# Reading a nanobody interface on a HipA-like kinase domain protein

The target is a HipA-like kinase domain-containing protein from Bacillaceae.

Target sequence: MSQQGIQPVKYVKTLEGNYAHLFQFTDDCLYVVKFYKVRDYRKRELVNEWLAAKLGTLLGLPVLPAAAFELSEWSLGQIPADSRGTYRAGTHLAIPYLNQVKSYQELQESSAALYVQNADALAGMLIFDQWLNNNDRSRTNILFEEKKDGSVFFWMIDHGRCFPGMYSWDLQTLKDAPVYRLDMPVYKWASSLLPNVQPLYEFAEKMMKINKQKIAEIVDAIPVDWEVTEREKEGLTAFLTRPEISALPDLVIGANRSMLERK

Starting nanobody, numbered sequentially along the chain shown: QVQLVESGGGLVQAGGSLRLSCAASGFTFSKEVMRWYRQAPGKEREWVAAINEDGSETYYADSVKGRFTISRDNAKNTVYLQMNSLKPEDTAVYYCNVSLIDPDVKRKRYWGQGTQVTVSA

The predicted pose of the binder on its target:
Amino acid sequence: MSQQGIQPVKYVKTLEGNYAHLFQFTDDCLYVVKFYKVRDYRKRELVNEWLAAKLGTLLGLPVLPAAAFELSEWSLGQIPADSRGTYRAGTHLAIPYLNQVKSYQELQESSAALYVQNADALAGMLIFDQWLNNNDRSRTNILFEEKKDGSVFFWMIDHGRCFPGMYSWDLQTLKDAPVYRLDMPVYKWASSLLPNVQPLYEFAEKMMKINKQKIAEIVDAIPVDWEVTEREKEGLTAFLTRPEISALPDLVIGANRSMLERK
Amino acid sequence: QVQLVESGGGLVQAGGSLRLSCAASGFTFSKEVMRWYRQAPGKEREWVAAINEDGSETYYADSVKGRFTISRDNAKNTVYLQMNSLKPEDTAVYYCNVSLIDPDVKRKRYWGQGTQVTVSA
Repeated sequence: MSQQGIQPVKYVKTLEGNYAHLFQFTDDCLYVVKFYKVRDYRKRELVNEWLAAKLGTLLGLPVLPAAAFELSEWSLGQIPADSRGTYRAGTHLAIPYLNQVKSYQELQESSAALYVQNADALAGMLIFDQWLNNNDRSRTNILFEEKKDGSVFFWMIDHGRCFPGMYSWDLQTLKDAPVYRLDMPVYKWASSLLPNVQPLYEFAEKMMKINKQKIAEIVDAIPVDWEVTEREKEGLTAFLTRPEISALPDLVIGANRSMLERK
Repeated sequence: QVQLVESGGGLVQAGGSLRLSCAASGFTFSKEVMRWYRQAPGKEREWVAAINEDGSETYYADSVKGRFTISRDNAKNTVYLQMNSLKPEDTAVYYCNVSLIDPDVKRKRYWGQGTQVTVSA
């Protein structure tokens, strides 16, 4: 097996309020490591994060490139014992650490008007979140990287609560009708920056043109250590290729009409 | 002031060996991961090897694994790269690296001036 990928070398710290740990890797960059948790209600968190990263990248969205990597017992032992509880060596997830960023919540508190460099991706975020049935696009789960000219580049983060059933989805929950979160503050803000409704339809068309076999290949590549069965992979693929996705633009528009019409 | 000074480069025939050294100062050497990078003309700088604080773990790029050995002497604040079975494609300027992380989790990368390694056919 090739070790062409990066590996953790030095534990830096545990990030407050979540089960994420900061490491310095072989390439001297910092990564947030999220751990697969055996027998935990958050069993699907890493699967969801990994899928969102792969699918978002495929669609050209500003998601962070998450990578599965093998964690050694030595590296695991670098985490303080009271923080590493039930973690095990094996396959886990590394996400590049962003420095010099502000959340949407922090940006609201500043009251500054900001130019969003990648505003053309906002329609994609609105539709993508409904496609994955993301229930967690809160004010803290969109980050802004400030540029020298005062503009910002936004990043979509923390996709652990996607799919029907979220952290704990199973075959049955994947068959349930999704309950959409269509009018969150972040979505109203994003809608206010769209030039019109057309980008929403254009992104949905791009999404529907993804080859079903390509989606199945991405789902099949879920690391074996994360205990997703073949039937569950079939369920994920069926959810991601459901015919109802053609209606997502209309649902988003209906929920955010006042922001879309103010142009 | 962080300083990294590489030495030990030179011209060697394919199959030969060289030992690079990097003398470090201006930071607590024994608390930091040390790395070697290299840069061939017209190419991007690439990672070669890394060693943890006490030298108990070493890491290598696939292209050098089995041929190169990184080591450190914390009493002398020095990191080494033993390069064996050298190939023409190993020709590059070799750089020692440390990255320091401040309390605000901001990374600062430091580099030496580099040492030239040339491997003739």

Every structure and every binding change below is computed, not measured: a model judges predicted interfaces, and its judgments supply the outcomes.

## K31G, Y59R and S99D

Evaluate K31G, Y59R and S99D, made together in the starting design: better binder, worse binder, or equivalent?

A much worse binder, by prediction. The starting design stays the working design. In it, K31 (CDR1) makes a backbone H-bond to target K10, Y59 (CDR2) packs against target V9 and T26, and S99 (CDR3) H-bonds to target Q24 and D28. The model finds no reliable placement for the mutant, so there are no new contacts to compare. One likely problem is charge, since D99 would sit beside the target's own acid, D28. The three substitutions cannot be judged separately.

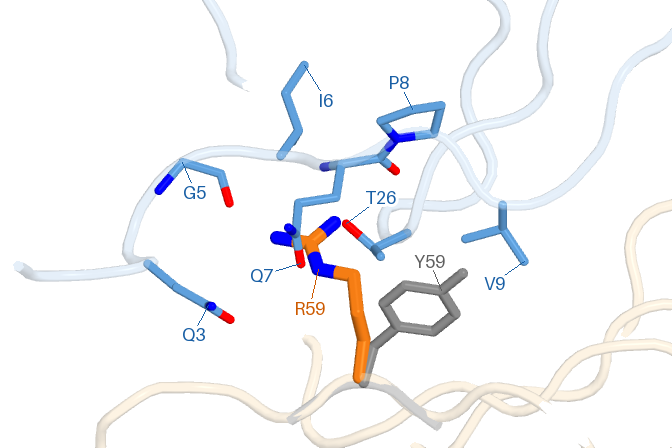
Close-up of Y59R laid onto the earlier design's pose, with the old side chain gray, the new one orange and target residues Q3, G5, I6, Q7, P8, V9 and T26 blue. Only one of the repeated predictions is pictured each time, with dashes for its possible hydrogen bonds; the discussion ignores those that don't recur across predictions.

## Y59I and S99K

Is the mutant carrying Y59I and S99K expected to keep, gain or lose binding to the target?

It is likely to lose binding, and by a large margin, so the working design is unchanged. Y59 lies against target V9 and T26. S99 pairs with Q24 through its backbone, and also H-bonds to and packs on D28. The mutant has no dependable predicted pose. Isoleucine is greasy but has no aromatic ring, which may matter at 59, while lysine is far bulkier than serine at 99. The pair leaves open which substitution does the damage.

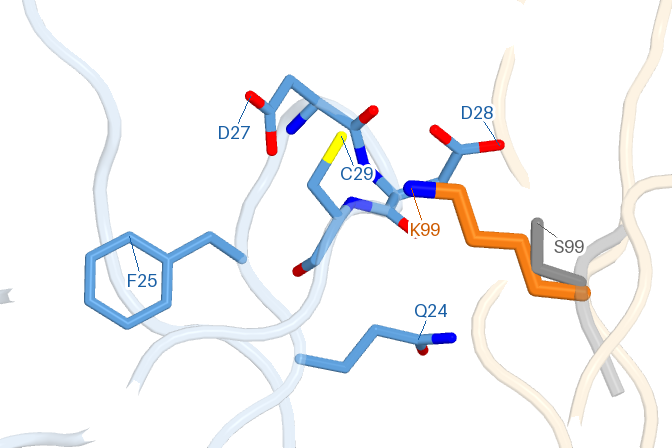
Close-up of S99K laid onto the earlier design's pose, with target residues Q24, F25, D27, D28 and C29.

## R35Q

Does R35Q make this nanobody a weaker binder of the target?

Yes, a much weaker binder, the model predicts, and the working design keeps its arginine. R35, in CDR1, H-bonds to the side chain of target Q24 and to the backbone of F25 and T26, and it also packs on Q24 and D28. With glutamine there, the predicted complex no longer settles. Glutamine is polar but shorter and uncharged, so it probably cannot replace arginine beside the acidic D28. This substitution is alone, so the loss belongs to position 35.

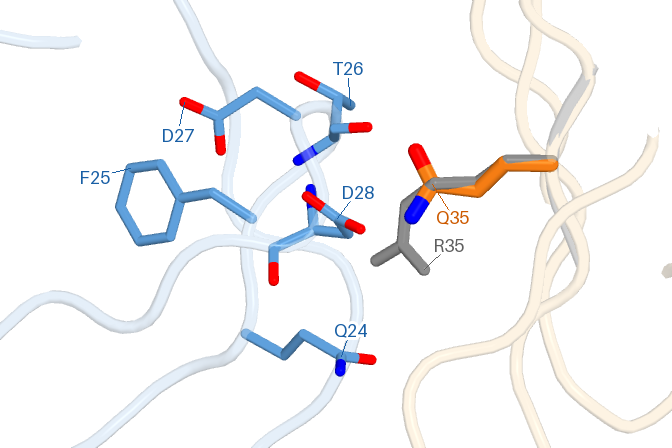
Close-up of R35Q laid onto the earlier design's pose, with target residues Q24, F25, T26, D27 and D28.

## Y59Q

Describe the predicted binding consequence of Y59Q.

Decline, and a steep one. The working design retains Y59, whose side chain covers target V9 and T26 from CDR2. The glutamine mutant gives no pose worth trusting. Glutamine can still form H-bonds, but it has no aromatic ring to lay against V9, which is a plausible reason for the loss. Nothing else changes here, so the tyrosine itself matters to the prediction.

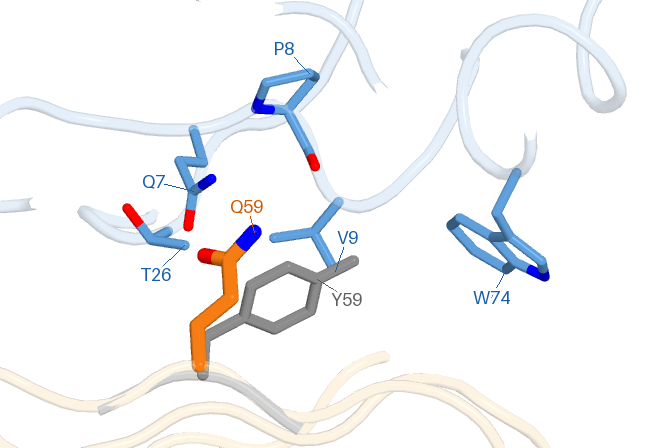
Close-up of Y59Q laid onto the earlier design's pose, with target residues Q7, P8, V9, T26 and W74.

## Y59S and I101L

Do Y59S and I101L together improve binding, or are they a liability?

They are a serious liability in the model's view, and neither is carried forward. Y59 packs on target V9 and T26, while I101, in CDR3, packs on Q24 and L30. The mutant's placement on the target is too uncertain to read contacts from. Serine is tiny and polar, so it would leave much of the tyrosine's surface unfilled. Leucine is a mild change from isoleucine, but the pairing does not show whether it is harmless.

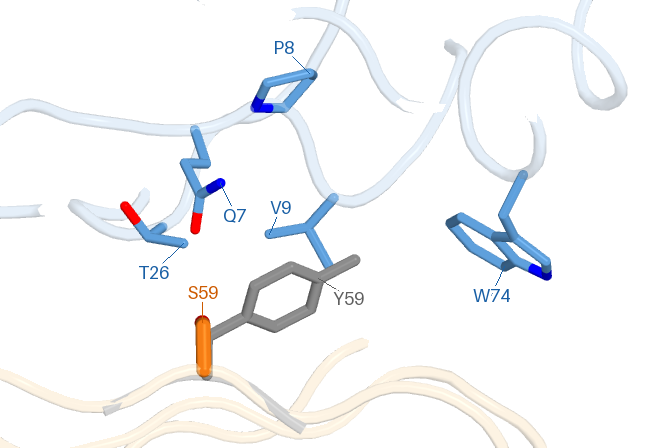
Close-up of Y59S laid onto the earlier design's pose, with target residues Q7, P8, V9, T26 and W74.

## V33T and S56Y

Evaluate V33T with S56Y: better binder, worse binder, or equivalent?

Worse, and predicted to be far so; the working design stands. V33, in CDR1, packs on target V9 and K10. S56, in CDR2, only grazes W74. The model cannot place the mutant with confidence. Threonine is close to valine in size but more polar, which may suit the greasy side of V9 less well. Tyrosine at 56 is a large addition at the edge, and either substitution could be responsible.

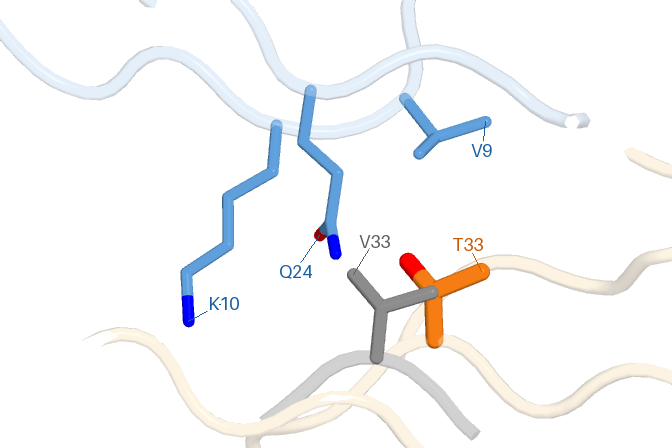
Close-up of V33T, with target residues V9, K10 and Q24.

## Y59L

Is the Y59L mutant expected to keep, gain or lose binding?

It is likely to lose binding, heavily, so Y59 remains in the working design. Its contacts are again target V9 and T26, and again the mutant yields no convincing pose. Leucine is as greasy as one could ask, so hydrophobicity alone seems not to be enough. The inference is that the flat aromatic ring, perhaps with its hydroxyl, is what this spot needs.

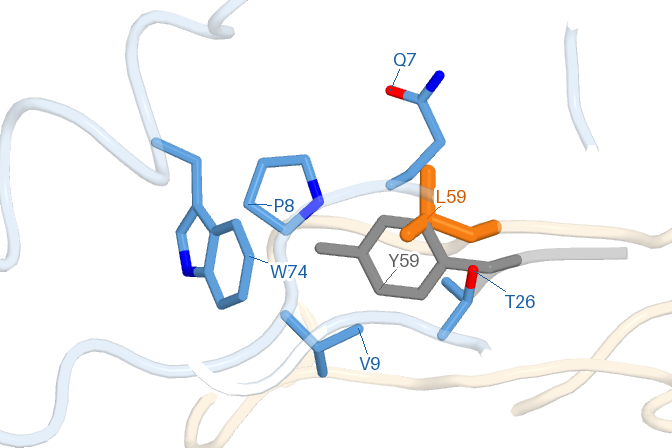
Close-up of Y59L, with target residues Q7, P8, V9, T26 and W74.

## P103R and D104N

Do P103R and D104N make this nanobody a weaker binder?

Not weaker; stronger, according to the prediction. Both substitutions enter the working design. The contacts do not explain the gain: in CDR3, residue 103 has no lasting contact with the target before or after, and residue 104 merely skims target N99 in both versions. The pair does make the loop more positively charged, but whether that is the cause remains open, as does each substitution's share.

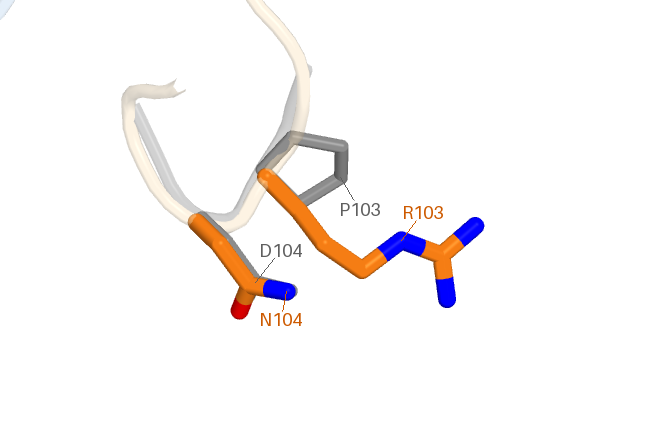
Close-up of P103R and D104N, with no target residue close enough to be drawn.

## E57K

Describe the predicted binding consequence of E57K.

Improvement. The working design now carries K57. This CDR2 residue packs on target W74 both before and after, so the contact survives while its charge flips. A positive side chain generally sits more comfortably against an aromatic ring than a negative one, which may account for the gain. It comes even though the nearby E53 loses its salt bridge with target K10.

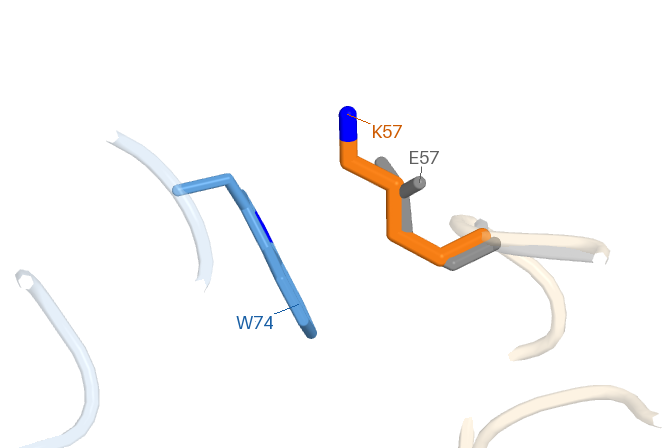
Close-up of E57K, with target residue W74.

## V105P, K106R and K108S

Do V105P, K106R and K108S improve binding, or are they a liability?

Together they are predicted to improve it, and all three join the working design. In CDR3, V105 packs on target Y97; P105 also reaches K13 and L22, and keeps the backbone H-bond to N99. R106 stays at the fringe, near N99 and Q100, and residue 108 has no steady contact either way. The wider packing at 105 may help, and it outlasts the loss of Y37's H-bond to D28. Still, the gain belongs to the trio.

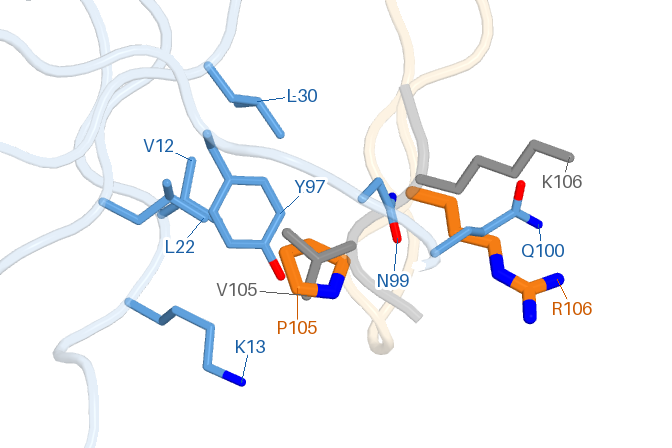
Close-up of V105P and K106R, with target residues V12, K13, L22, L30, Y97, N99 and Q100.

## S56D and I101F

Evaluate S56D with I101F: better binder, worse binder, or equivalent?

Equivalent, by prediction, so the working design is left as it is. I101 packs on target V12, Q24 and L30; F101 keeps Q24 and L30 but drops V12. D56 loses the faint touch on W74. Elsewhere, R35 and Y37 gain H-bonds to Q24 and D28, while E32 loses its salt bridge with K10. These gains and losses may roughly cancel, and phenylalanine is still a greasy side chain at 101.

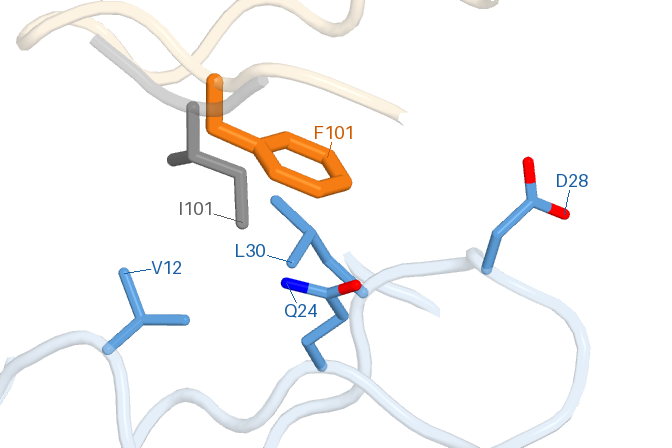
Close-up of I101F, with target residues V12, Q24, D28 and L30.

## E53D and R107D

Is the mutant with E53D and R107D expected to keep, gain or lose binding?

It is likely to lose binding by a wide margin, and the working design is kept. E53, in CDR2, packs on target K10. R107, in CDR3, forms a salt bridge with D28 and H-bonds to its backbone. No trustworthy pose emerges for the mutant. Aspartate at 107 would set acid against acid where there was attraction, a likely cause. E53D keeps its charge on a shorter side chain, and its share is unknown.

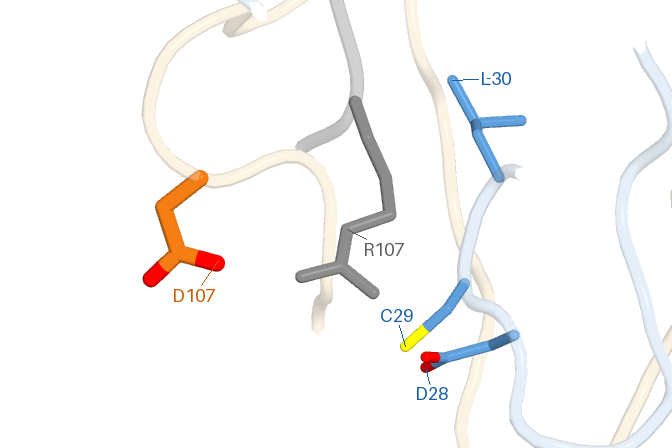
Close-up of R107D laid onto the earlier design's pose, with target residues D28, C29 and L30.

## Y59N and R106P

Do Y59N and R106P make this a weaker binder?

Yes, much weaker, the model expects, so neither is adopted. In the working design Y59 packs on target Q7, V9 and T26, while R106 only brushes N99 and Q100. The mutant's predicted position is unreliable. Asparagine is small and polar and offers no ring, a probable handicap at 59, although R106P could contribute too.

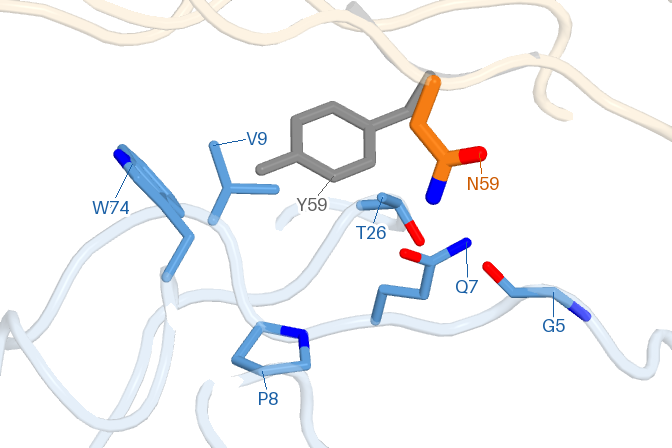
Close-up of Y59N laid onto the earlier design's pose, with target residues G5, Q7, P8, V9, T26 and W74.

## N97Y

Describe the predicted binding consequence of N97Y.

Decline. The working design keeps N97, a CDR3 residue that H-bonds to target D28. Y97 retains that bond and even packs on D28, so the local contacts do not explain the result. The changes elsewhere are mixed: Y59 gains an H-bond to the backbone of P8, but Y37 loses one to the backbone of D27, and I101 no longer packs on L30. Perhaps the bulkier tyrosine disturbs its neighbors.

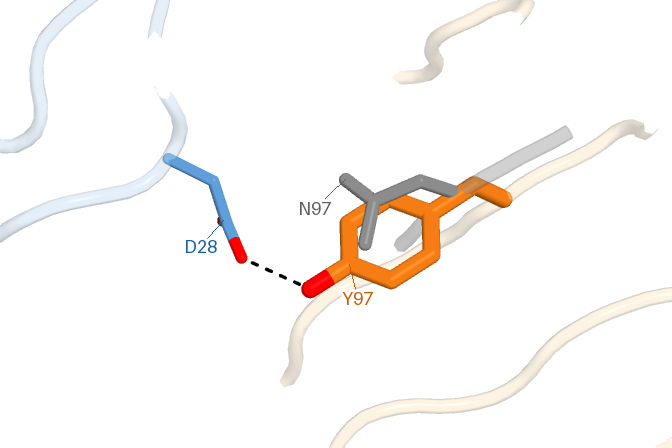
Close-up of N97Y, with target residue D28.

## I101Y

Does I101Y improve binding, or is it a liability?

It's a liability, by prediction, and I101 stays in the working design. Y101 still packs on target Q24 and L30 and adds an H-bond to the backbone of D28, but it loses V12. Y37 and W47 also lose H-bonds to the backbone of D27 and T26. Tyrosine's polar hydroxyl may be a poor fit for this largely greasy spot, though other contacts are gained and the balance is not clear-cut.

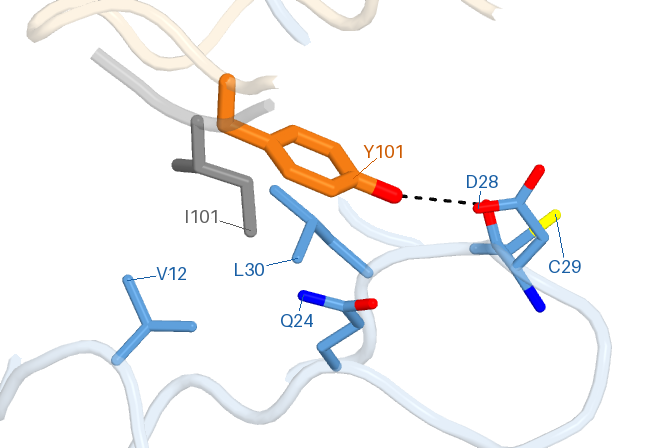
Close-up of I101Y, with target residues V12, Q24, D28, C29 and L30.

## R35S and N104Q

Evaluate R35S with N104Q: better binder, worse binder, or equivalent?

A far worse binder, the model predicts, and the working design is unchanged. R35 packs on target Q24, T26 and D28 and H-bonds to the backbone of F25 and T26. N104 does little more than brush K13. The mutant cannot be placed with confidence. Serine is short and uncharged, so it probably cannot span what arginine covers, though N104Q is not cleared of blame.

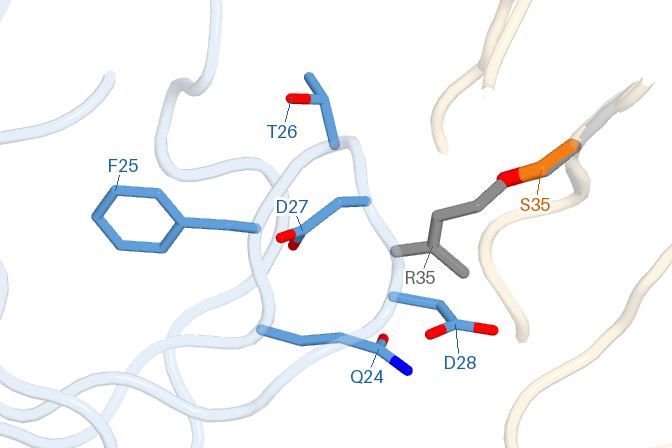
Close-up of R35S laid onto the earlier design's pose, with target residues Q24, F25, T26, D27 and D28.

## The final design

The overall best is the working design carrying E57K, P103R, D104N, V105P, K106R and K108S. It is predicted to bind far better than the start, with moderate confidence in its interface.

Final nanobody: QVQLVESGGGLVQAGGSLRLSCAASGFTFSKEVMRWYRQAPGKEREWVAAINEDGSKTYYADSVKGRFTISRDNAKNTVYLQMNSLKPEDTAVYYCNVSLIDRNPRRSRYWGQGTQVTVSA

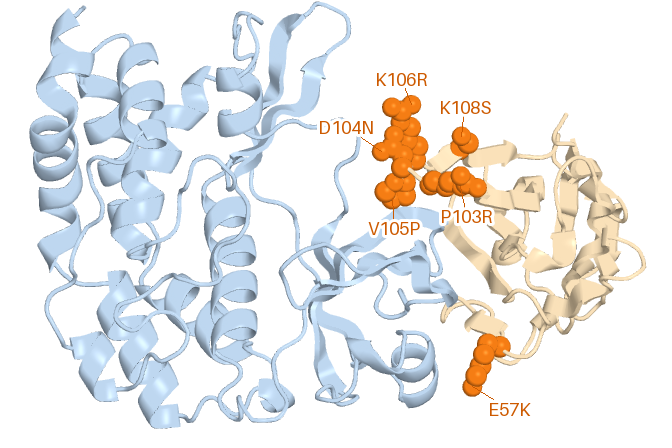
The whole final complex, with the target pale blue, the binder pale orange and the side chains that differ from the start shown as orange spheres.

## What this target wants from a binder

The predictions favor an aromatic tyrosine at 59, against target V9 and T26. Leucine and glutamine each fail there alone, and every other replacement fails in company. Phenylalanine is untested, so the hydroxyl's role is unknown.

They also favor positive charge around the target's acidic D28. R35 is the best supported, since glutamine alone is enough to undo the predicted complex. R107 fits the same picture, but its only test also changes E53. N97 is preferred to tyrosine. S99 looks well placed, though it is never tested apart from Y59.

At 101, a greasy side chain suits target Q24 and L30: isoleucine is favored over tyrosine, and phenylalanine holds level alongside S56D. V33 may want to stay greasy too, but that evidence is shared with S56Y. Near target W74, lysine at 57 is favored over glutamate. Proline at 105 packs well beside L22 and Y97, but its benefit is proven only as part of a trio, just as P103R and D104N are supported only as a pair.

What the predictions advise against is removing the ring at 59, shortening or neutralizing R35, and, with less certainty, placing an acid next to D28.